# Editing a minibinder against a bacterial heme oxygenase

The target was a bacterial mycobilin-producing heme oxygenase.

Target sequence: MIVVHTRLPIKEEFQEQFLKHLQKRSHDELSAMEGFEGISILKPLTVPHMLPNNTFVIETKWKDLESFLGYTRSEAFKKSHENLPPQEWFAGAASVEVFEA

Starting binder sequence: SLSRYLLLFGSEEAKRLIRLLIRAVRRGDQRAADYVLLALYVFVMKQNNEKYWKVFFKVQDYVQNIFAARARGGGDDDDDDDDDDDDDDDQ

Structure prediction before any mutation:
Amino acid sequence: MIVVHTRLPIKEEFQEQFLKHLQKRSHDELSAMEGFEGISILKPLTVPHMLPNNTFVIETKWKDLESFLGYTRSEAFKKSHENLPPQEWFAGAASVEVFEA
Amino acid sequence: SLSRYLLLFGSEEAKRLIRLLIRAVRRGDQRAADYVLLALYVFVMKQNNEKYWKVFFKVQDYVQNIFAARARGGGDDDDDDDDDDDDDDDQ
């Protein structure tokens, strides 16, 4: 199983708007992709005495790497990038991490 | 041709990735091309720029069409080798 983390640092003042933006998005097309196994939206939580956390994580799960690569070539993937959040909401650069589970 | 995309991302990192992509396409290595496209995707995501997203998807479509055509035709003459590229890798 392949797990992909898309890490999105969001300024505190925009985090509620960003969460609503993510929740408005339909996952129907993603759920229909070959080898798709799940999605979770992880909202940042700052725990006392730890470093501040401003980073949302969109976690997607795939049968294998080929399934994820197939998604990156799909119309569903292109569509997911049509309504980007305002650039001013971001507290830093996005990143992507890929794991085997 | 893929060489037209060398300067559209405004970065030496992106230029290096496009050159790797050209080489992968030239040798028919679809797996290598997929990995380079993923790296380019991550680069474009970090830029968070709508113009670069549009360019990225054009590059991806172009590469997909090359490999799809090779799979259908089995033709050796469908070698989309972008010879207009400044292929000087000892620089």

Every structure and binding outcome here came from a computed prediction of the interface, not from a measurement.

## Round 1: D34Q and V42K

With D34Q and V42K, both in helix 3, the design was expected to bind about as well as the starting binder, which remained the parent sequence. Binder Asp34 had rested against target Leu69 and formed a salt bridge with target Arg73, whereas neutral glutamine only grazed them. Binder Lys42 kept valine's contact with target Val96, which binder Tyr41 now reached too. Either the salt bridge mattered little or the other changes offset its loss.

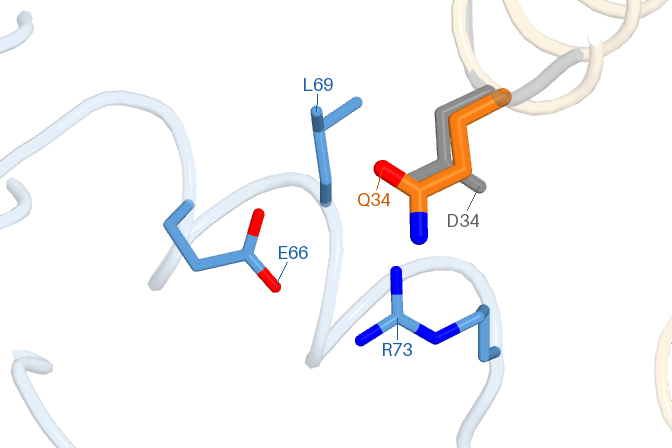
D34Q is shown with the old side chain in gray, the new one in orange, and target Glu66, Leu69 and Arg73 in blue. Here and below, any dashes link polar atoms that lie close in one sampled model; only those that persist from model to model count as bonds in the text.

## Round 2: K46D and F57Y

Pairing K46D in helix 3 with F57Y in helix 4 was expected to give a weaker binder, and neither edit was kept. Binder Asp46 gained contacts that lysine had lacked, lying against target Ala93 and hydrogen bonding to the backbone of target Ala94. Binder Phe57, however, had nestled among target Phe77, Lys78 and His81. Tyrosine retained only Lys78, adding a hydrogen bond to its backbone. The new polar contacts may have been poor compensation for the lost ring packing.

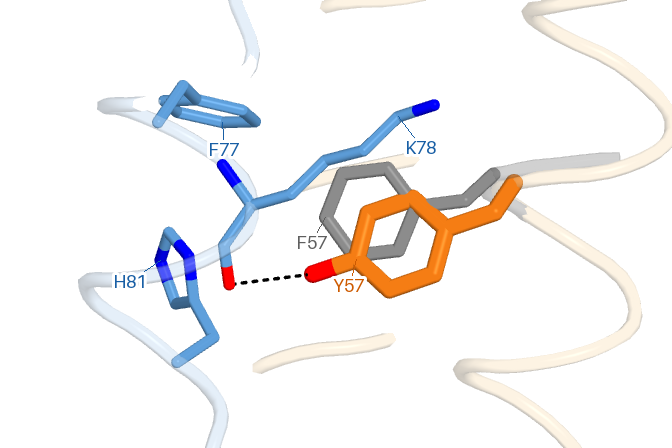
F57Y is shown beside target Phe77, Lys78 and His81.

## Round 3: F57L and Q60E

The design carrying F57L and Q60E, both in helix 4, was expected to be a weaker binder and was set aside. Binder Leu57, smaller than phenylalanine and not aromatic, met target Lys78 but lost target Phe77 and His81. Binder Gln60 had hydrogen bonded to the backbone of target Thr72, and glutamate, which lacks the amide donor, lost that bond. Either loss could have contributed.

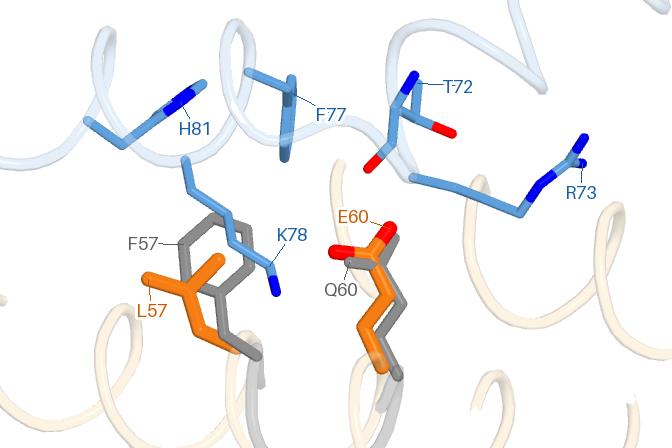
F57L and Q60E appear with target Thr72, Arg73, Phe77, Lys78 and His81.

## Round 4: L38F and Q60E

Combining L38F with Q60E left predicted binding about the same, so the parent sequence stood. In helix 3, binder Phe38 preserved leucine's contact with target Phe68 and extended to target Val98. Binder Glu60 again lacked the bond to target Thr72. This suggested that F57L had been the costlier edit in round 3, although the extra hydrophobic contact here might have masked a penalty from Q60E.

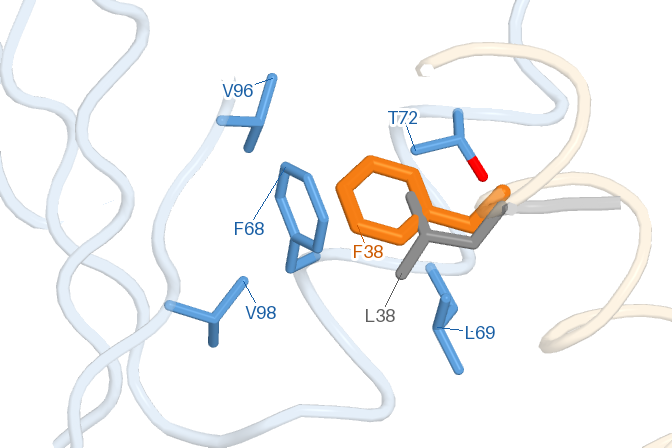
L38F is drawn among target Phe68, Leu69, Thr72, Val96 and Val98.

## Round 5: Q47M

Q47M, in helix 3, was expected to make neither a stronger nor a weaker binder and was not retained. Both glutamine and methionine only brushed target Gln87. A more hydrophobic side chain probably had little to offer where it found so little target surface to cover.

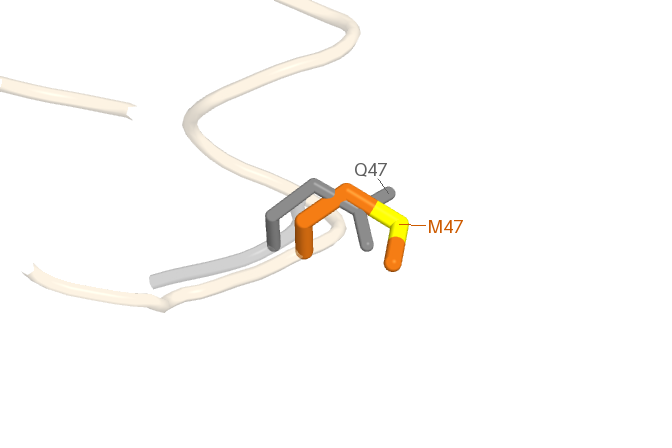
Q47M is shown with no target residue close enough to be drawn.

## Round 6: W53E

After W53E, in helix 4, the design was expected to be a comparable binder, and the parent sequence was unchanged. The broad ring of binder Trp53 had covered target His81 and Leu84, which glutamate scarcely reached. Binder Met45 also lost its contact with target Thr6. The contacts did not explain why these losses were tolerated.

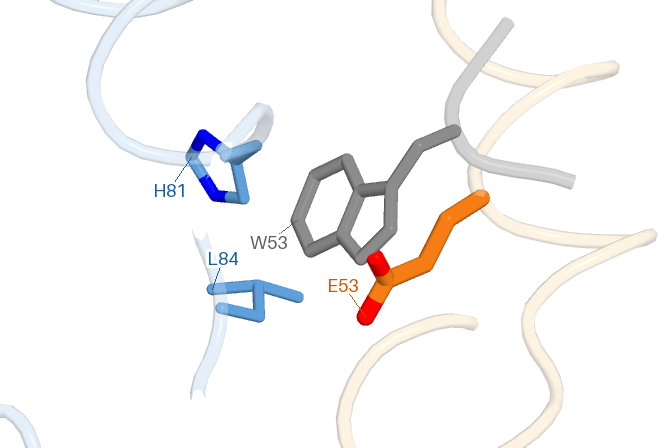
W53E appears next to target His81 and Leu84.

## Round 7: F57Y

On its own, F57Y was expected to produce a weaker binder, so phenylalanine stayed. As in round 2, binder Tyr57 lay against target Lys78 but gave up target Phe77 and His81. Tyrosine differs from phenylalanine by a single hydroxyl, and accommodating that polar group may have displaced the ring from its aromatic neighbors. This round showed that F57Y could lower predicted binding without K46D.

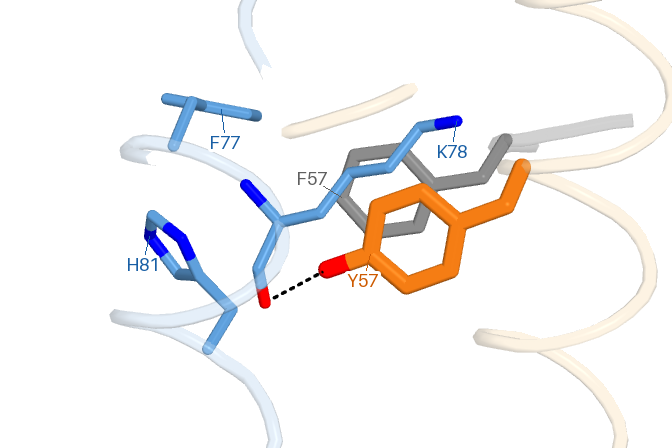
F57Y is drawn with target Phe77, Lys78 and His81.

## Round 8: Y41N

The Y41N variant was expected to be a weaker binder and was dropped. From helix 3, binder Tyr41 had pressed against target Phe77 and His81 and hydrogen bonded to the histidine. Asparagine kept only the Phe77 contact. Its amide can form hydrogen bonds, but it probably lacked the reach and flat surface that let tyrosine engage both rings.

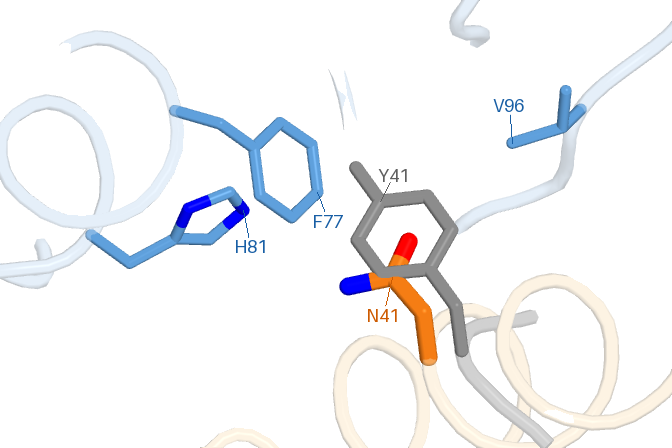
Y41N is shown near target Phe77, His81 and Val96.

## Round 9: K46A and N48G

Together, K46A and N48G were expected to make a stronger binder, and this design became the parent sequence. Binder Ala46, like lysine before it, only skimmed target Ala93 and Ala94. In the loop after helix 3, binder Asn48 had leaned on target Gln87 and Phe90, contacts that glycine largely gave up.

The contacts therefore did not account for the gain. Glycine may have eased the turn, since it allows unusual backbone angles, or alanine may have steadied the helix. Neither edit was tested alone.

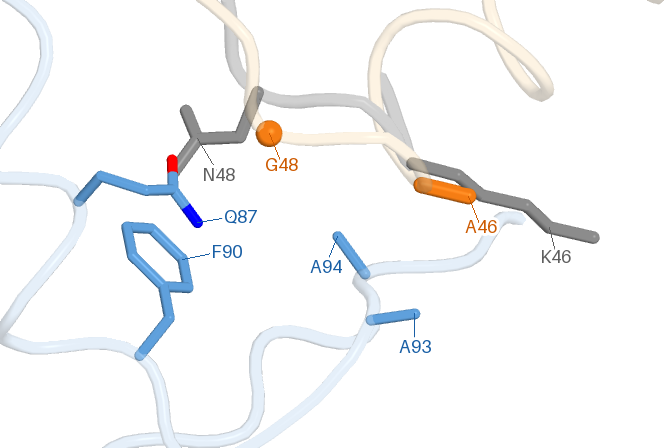
N48G and K46A appear with target Gln87, Phe90, Ala93 and Ala94.

## Round 10: G48R and F57L

Against the new parent sequence, the design with G48R and F57L was expected to be a weaker binder, and it was discarded. Binder Arg48 lay along target Gln87 and Phe90, hydrogen bonded to the backbone of target Gly92, and used its own backbone to bond with Gln87. Meanwhile binder Leu57 lost target Phe77 and His81 and hardly met target Lys78, and binder Trp53 slipped off target Leu84. Given the earlier rounds, removing Phe57 was the likelier cause, and a better connected loop did not make up for it.

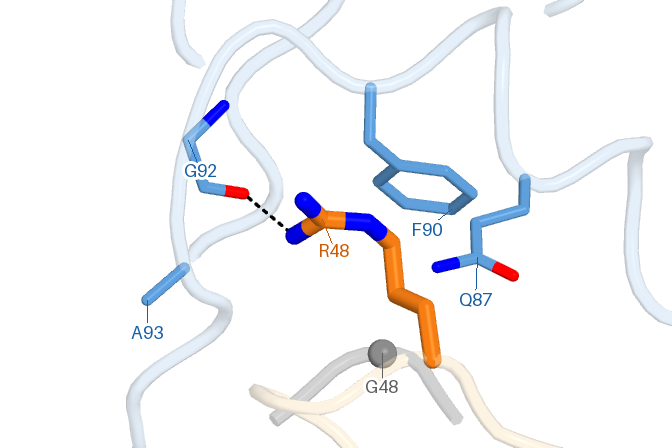
G48R is drawn beside target Gln87, Phe90, Gly92 and Ala93.

## Round 11: G48F and W53N

G48F with W53N was expected to yield a weaker binder and was not carried forward. Binder Phe48 spread across target Gln87, Phe90, Ala93 and Ala94, and the backbone of binder Gln47 gained a hydrogen bond to target Gln87. Binder Asn53 lost tryptophan's packing against target His81 and Leu84. Because replacing Trp53 had been tolerated in round 6, losing the loop glycine was a plausible cause, but asparagine need not behave as glutamate did.

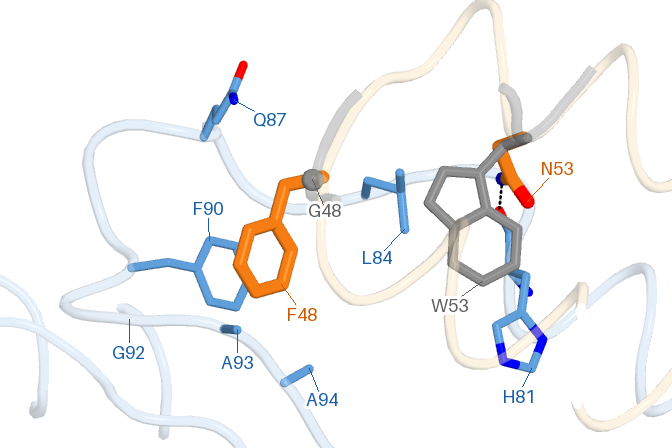
G48F and W53N are shown with target His81, Leu84, Gln87, Phe90, Gly92, Ala93 and Ala94.

## Round 12: Y41N and G48L

With Y41N and G48L, the design was expected to be a far weaker binder, and the parent sequence stood. Binder Asn41 again kept target Phe77 but lost both the packing and the hydrogen bond with target His81. Binder Leu48 contacted target Gln87 and Phe90, its backbone bonding to the glutamine, while binder Asp34 lost target Leu69. Y41N had already been unfavorable alone. The larger drop here might have reflected an added cost of replacing Gly48, though the parent sequences differed.

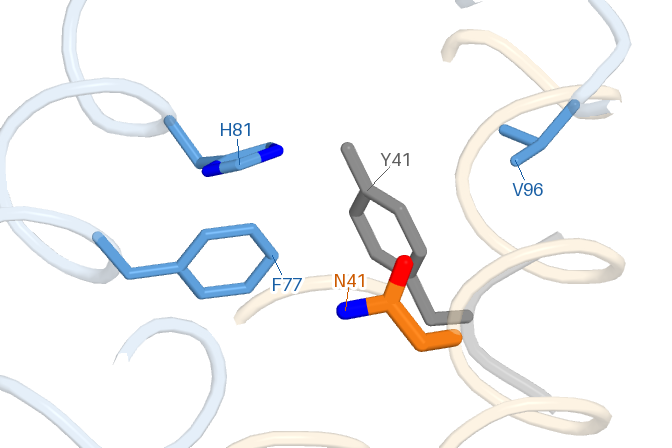
Y41N appears alongside target Phe77, His81 and Val96.

## Round 13: Y35L

The single edit Y35L, in helix 3, was expected to give a stronger binder, and it joined K46A and N48G in the parent sequence. Binder Tyr35 had touched target Leu65 and Leu69, whereas leucine engaged only Leu69. The gain thus came without any new contact. A compact aliphatic side chain may have fitted this nonpolar patch more comfortably than a bulky ring with a hydroxyl, and leucine also tends to favor helices.

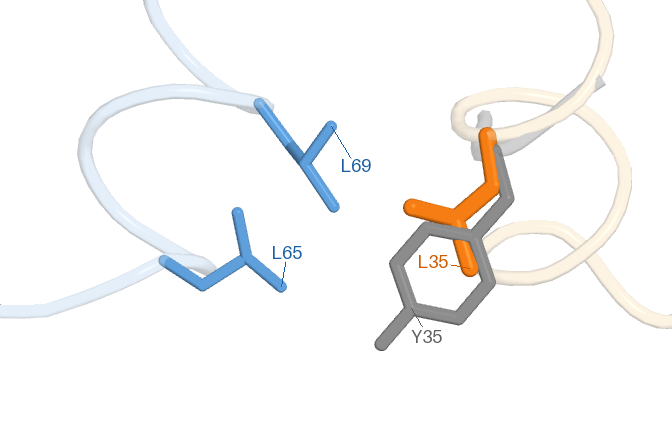
Y35L is shown against target Leu65 and Leu69.

## Round 14: D34E and A46H

Introducing D34E and A46H was expected to make the binder weaker, so both were left behind. Binder Glu34 preserved the salt bridge and packing with target Arg73, but it lost target Leu69 and brought its negative charge close to target Glu66. Binder His46 settled against target Ala93, which alanine had only skimmed. Repulsion caused by the longer acidic side chain was a reasonable explanation, although a cost from histidine could not be excluded.

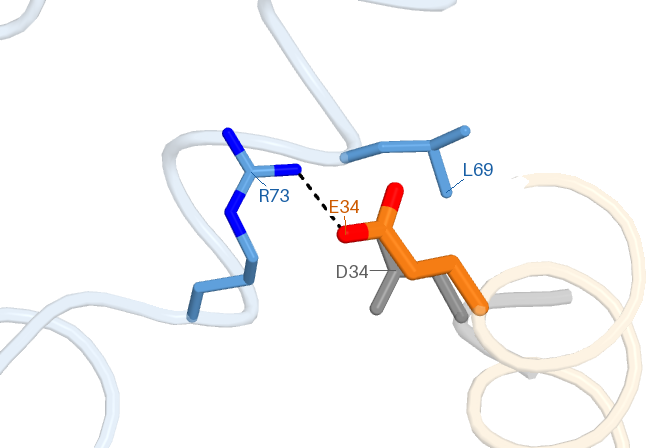
D34E is drawn with target Leu69 and Arg73.

## Round 15: L21V and L35Y

The variant with L21V and L35Y was expected to be a weaker binder, and the parent sequence kept both leucines. Binder position 21, in helix 2, made no lasting contact with the target as either residue. Binder Tyr35 regained target Leu65 alongside Leu69, while binder Asp34 lost its packing against target Arg73. The result agreed with the preference for leucine in round 13, though valine might also have disturbed the binder's own fold.

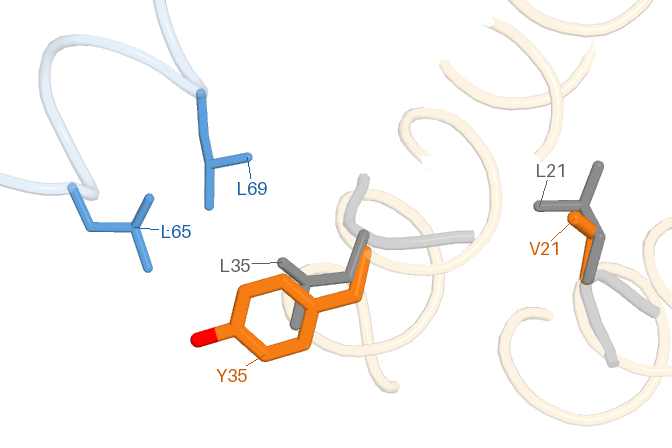
L35Y and L21V appear with target Leu65 and Leu69.

## Round 16: V42R and Q60N

With V42R and Q60N, the design was expected to be a stronger binder, and both edits entered the parent sequence. Binder Arg42 maintained contact with target Val96 and added a hydrogen bond to its backbone. Binder Asn60 held the bond to the backbone of target Thr72 with a shorter side chain. Relative to the previous parent sequence, binder Tyr41 also picked up target Val96, and binder Met45 picked up target Ser95.

Arginine offers both a hydrocarbon stem for packing and a tip rich in hydrogen bond donors, and lysine had made no such bond in round 1. That bond may have helped, but so may the lower flexibility of asparagine, and the two edits were not separated.

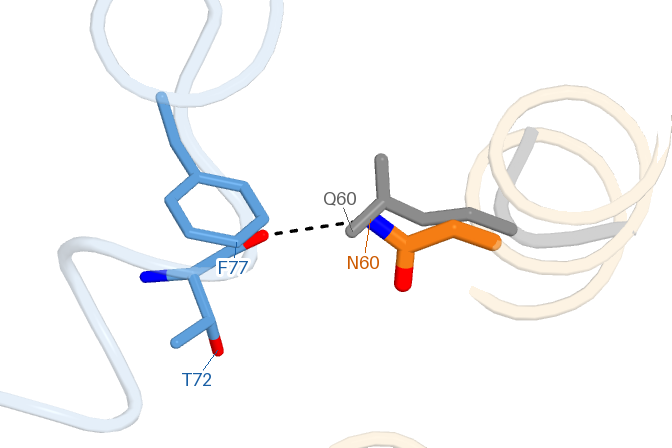
Q60N is shown near target Thr72 and Phe77.

## Round 17: R31K

R31K, in helix 3, left the expected binding strength essentially unchanged and was not adopted. Binder Arg31 and its lysine replacement each formed a salt bridge with target Glu66, suggesting that either positive side chain could serve here.

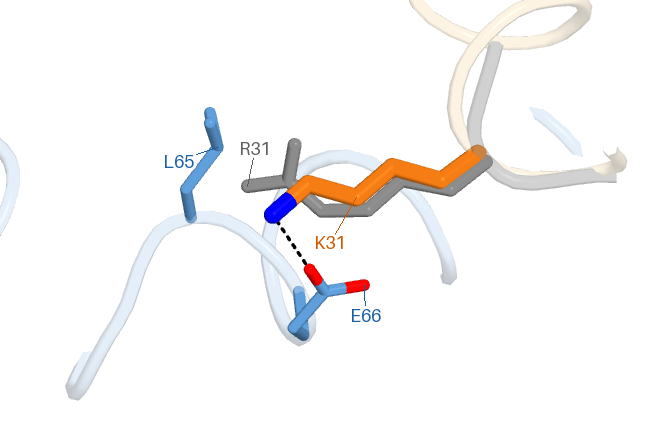
R31K is drawn beside target Leu65 and Glu66.

## The final design

The best design overall came from round 16 and carried Y35L, V42R, K46A, N48G and Q60N. It was expected to be a far stronger binder than the starting design, and its interface was predicted with confidence.

Final binder sequence: SLSRYLLLFGSEEAKRLIRLLIRAVRRGDQRAADLVLLALYRFVMAQGNEKYWKVFFKVNDYVQNIFAARARGGGDDDDDDDDDDDDDDDQ

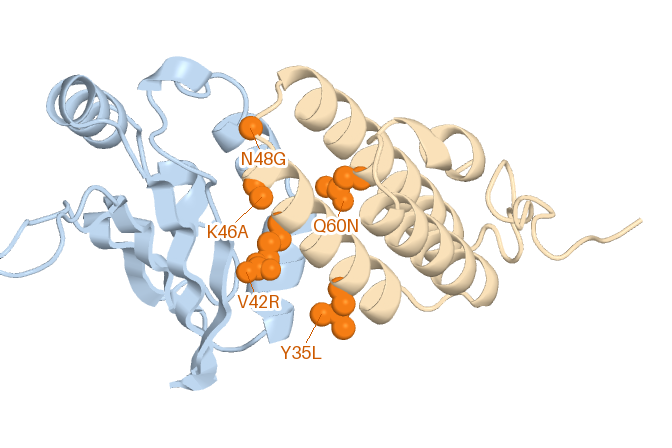
The whole final complex is shown with the target in pale blue, the binder in pale orange, and side chains that differ from the start as orange spheres.

## What this target wants from a binder

The predictions most clearly favored binder Tyr41 and Phe57 against target Phe77 and His81, with the tyrosine also hydrogen bonding to the histidine. Around them, they favored binder Leu35 over tyrosine at target Leu69. Further nonpolar contact came from binder Leu38 on target Phe68, binder Met45 on target Thr6, Ala94 and Ser95, and the more replaceable binder Trp53 on target His81 and Leu84.

Among polar residues, the predictions favored binder Arg42 and Asn60 as a pair, bonded to the target backbone at Val96 and Thr72. Binder Gln64 likewise bonded to the backbone of target Arg73. Binder Arg31, Asp34 and Asp61 complemented the charges of target Glu66, Arg73 and Lys78, respectively, although none of these salt bridges was shown to be essential. Near the binder's loop, the small pair Ala46 and Gly48 was preferred.

The predictions argued against asparagine at binder position 41 and tyrosine or leucine at 57. Less certainly, since these edits came with others, they disfavored glutamate at binder position 34 and bulky residues at 48. Extra contacts in and near the loop never made up for losing Tyr41 or Phe57.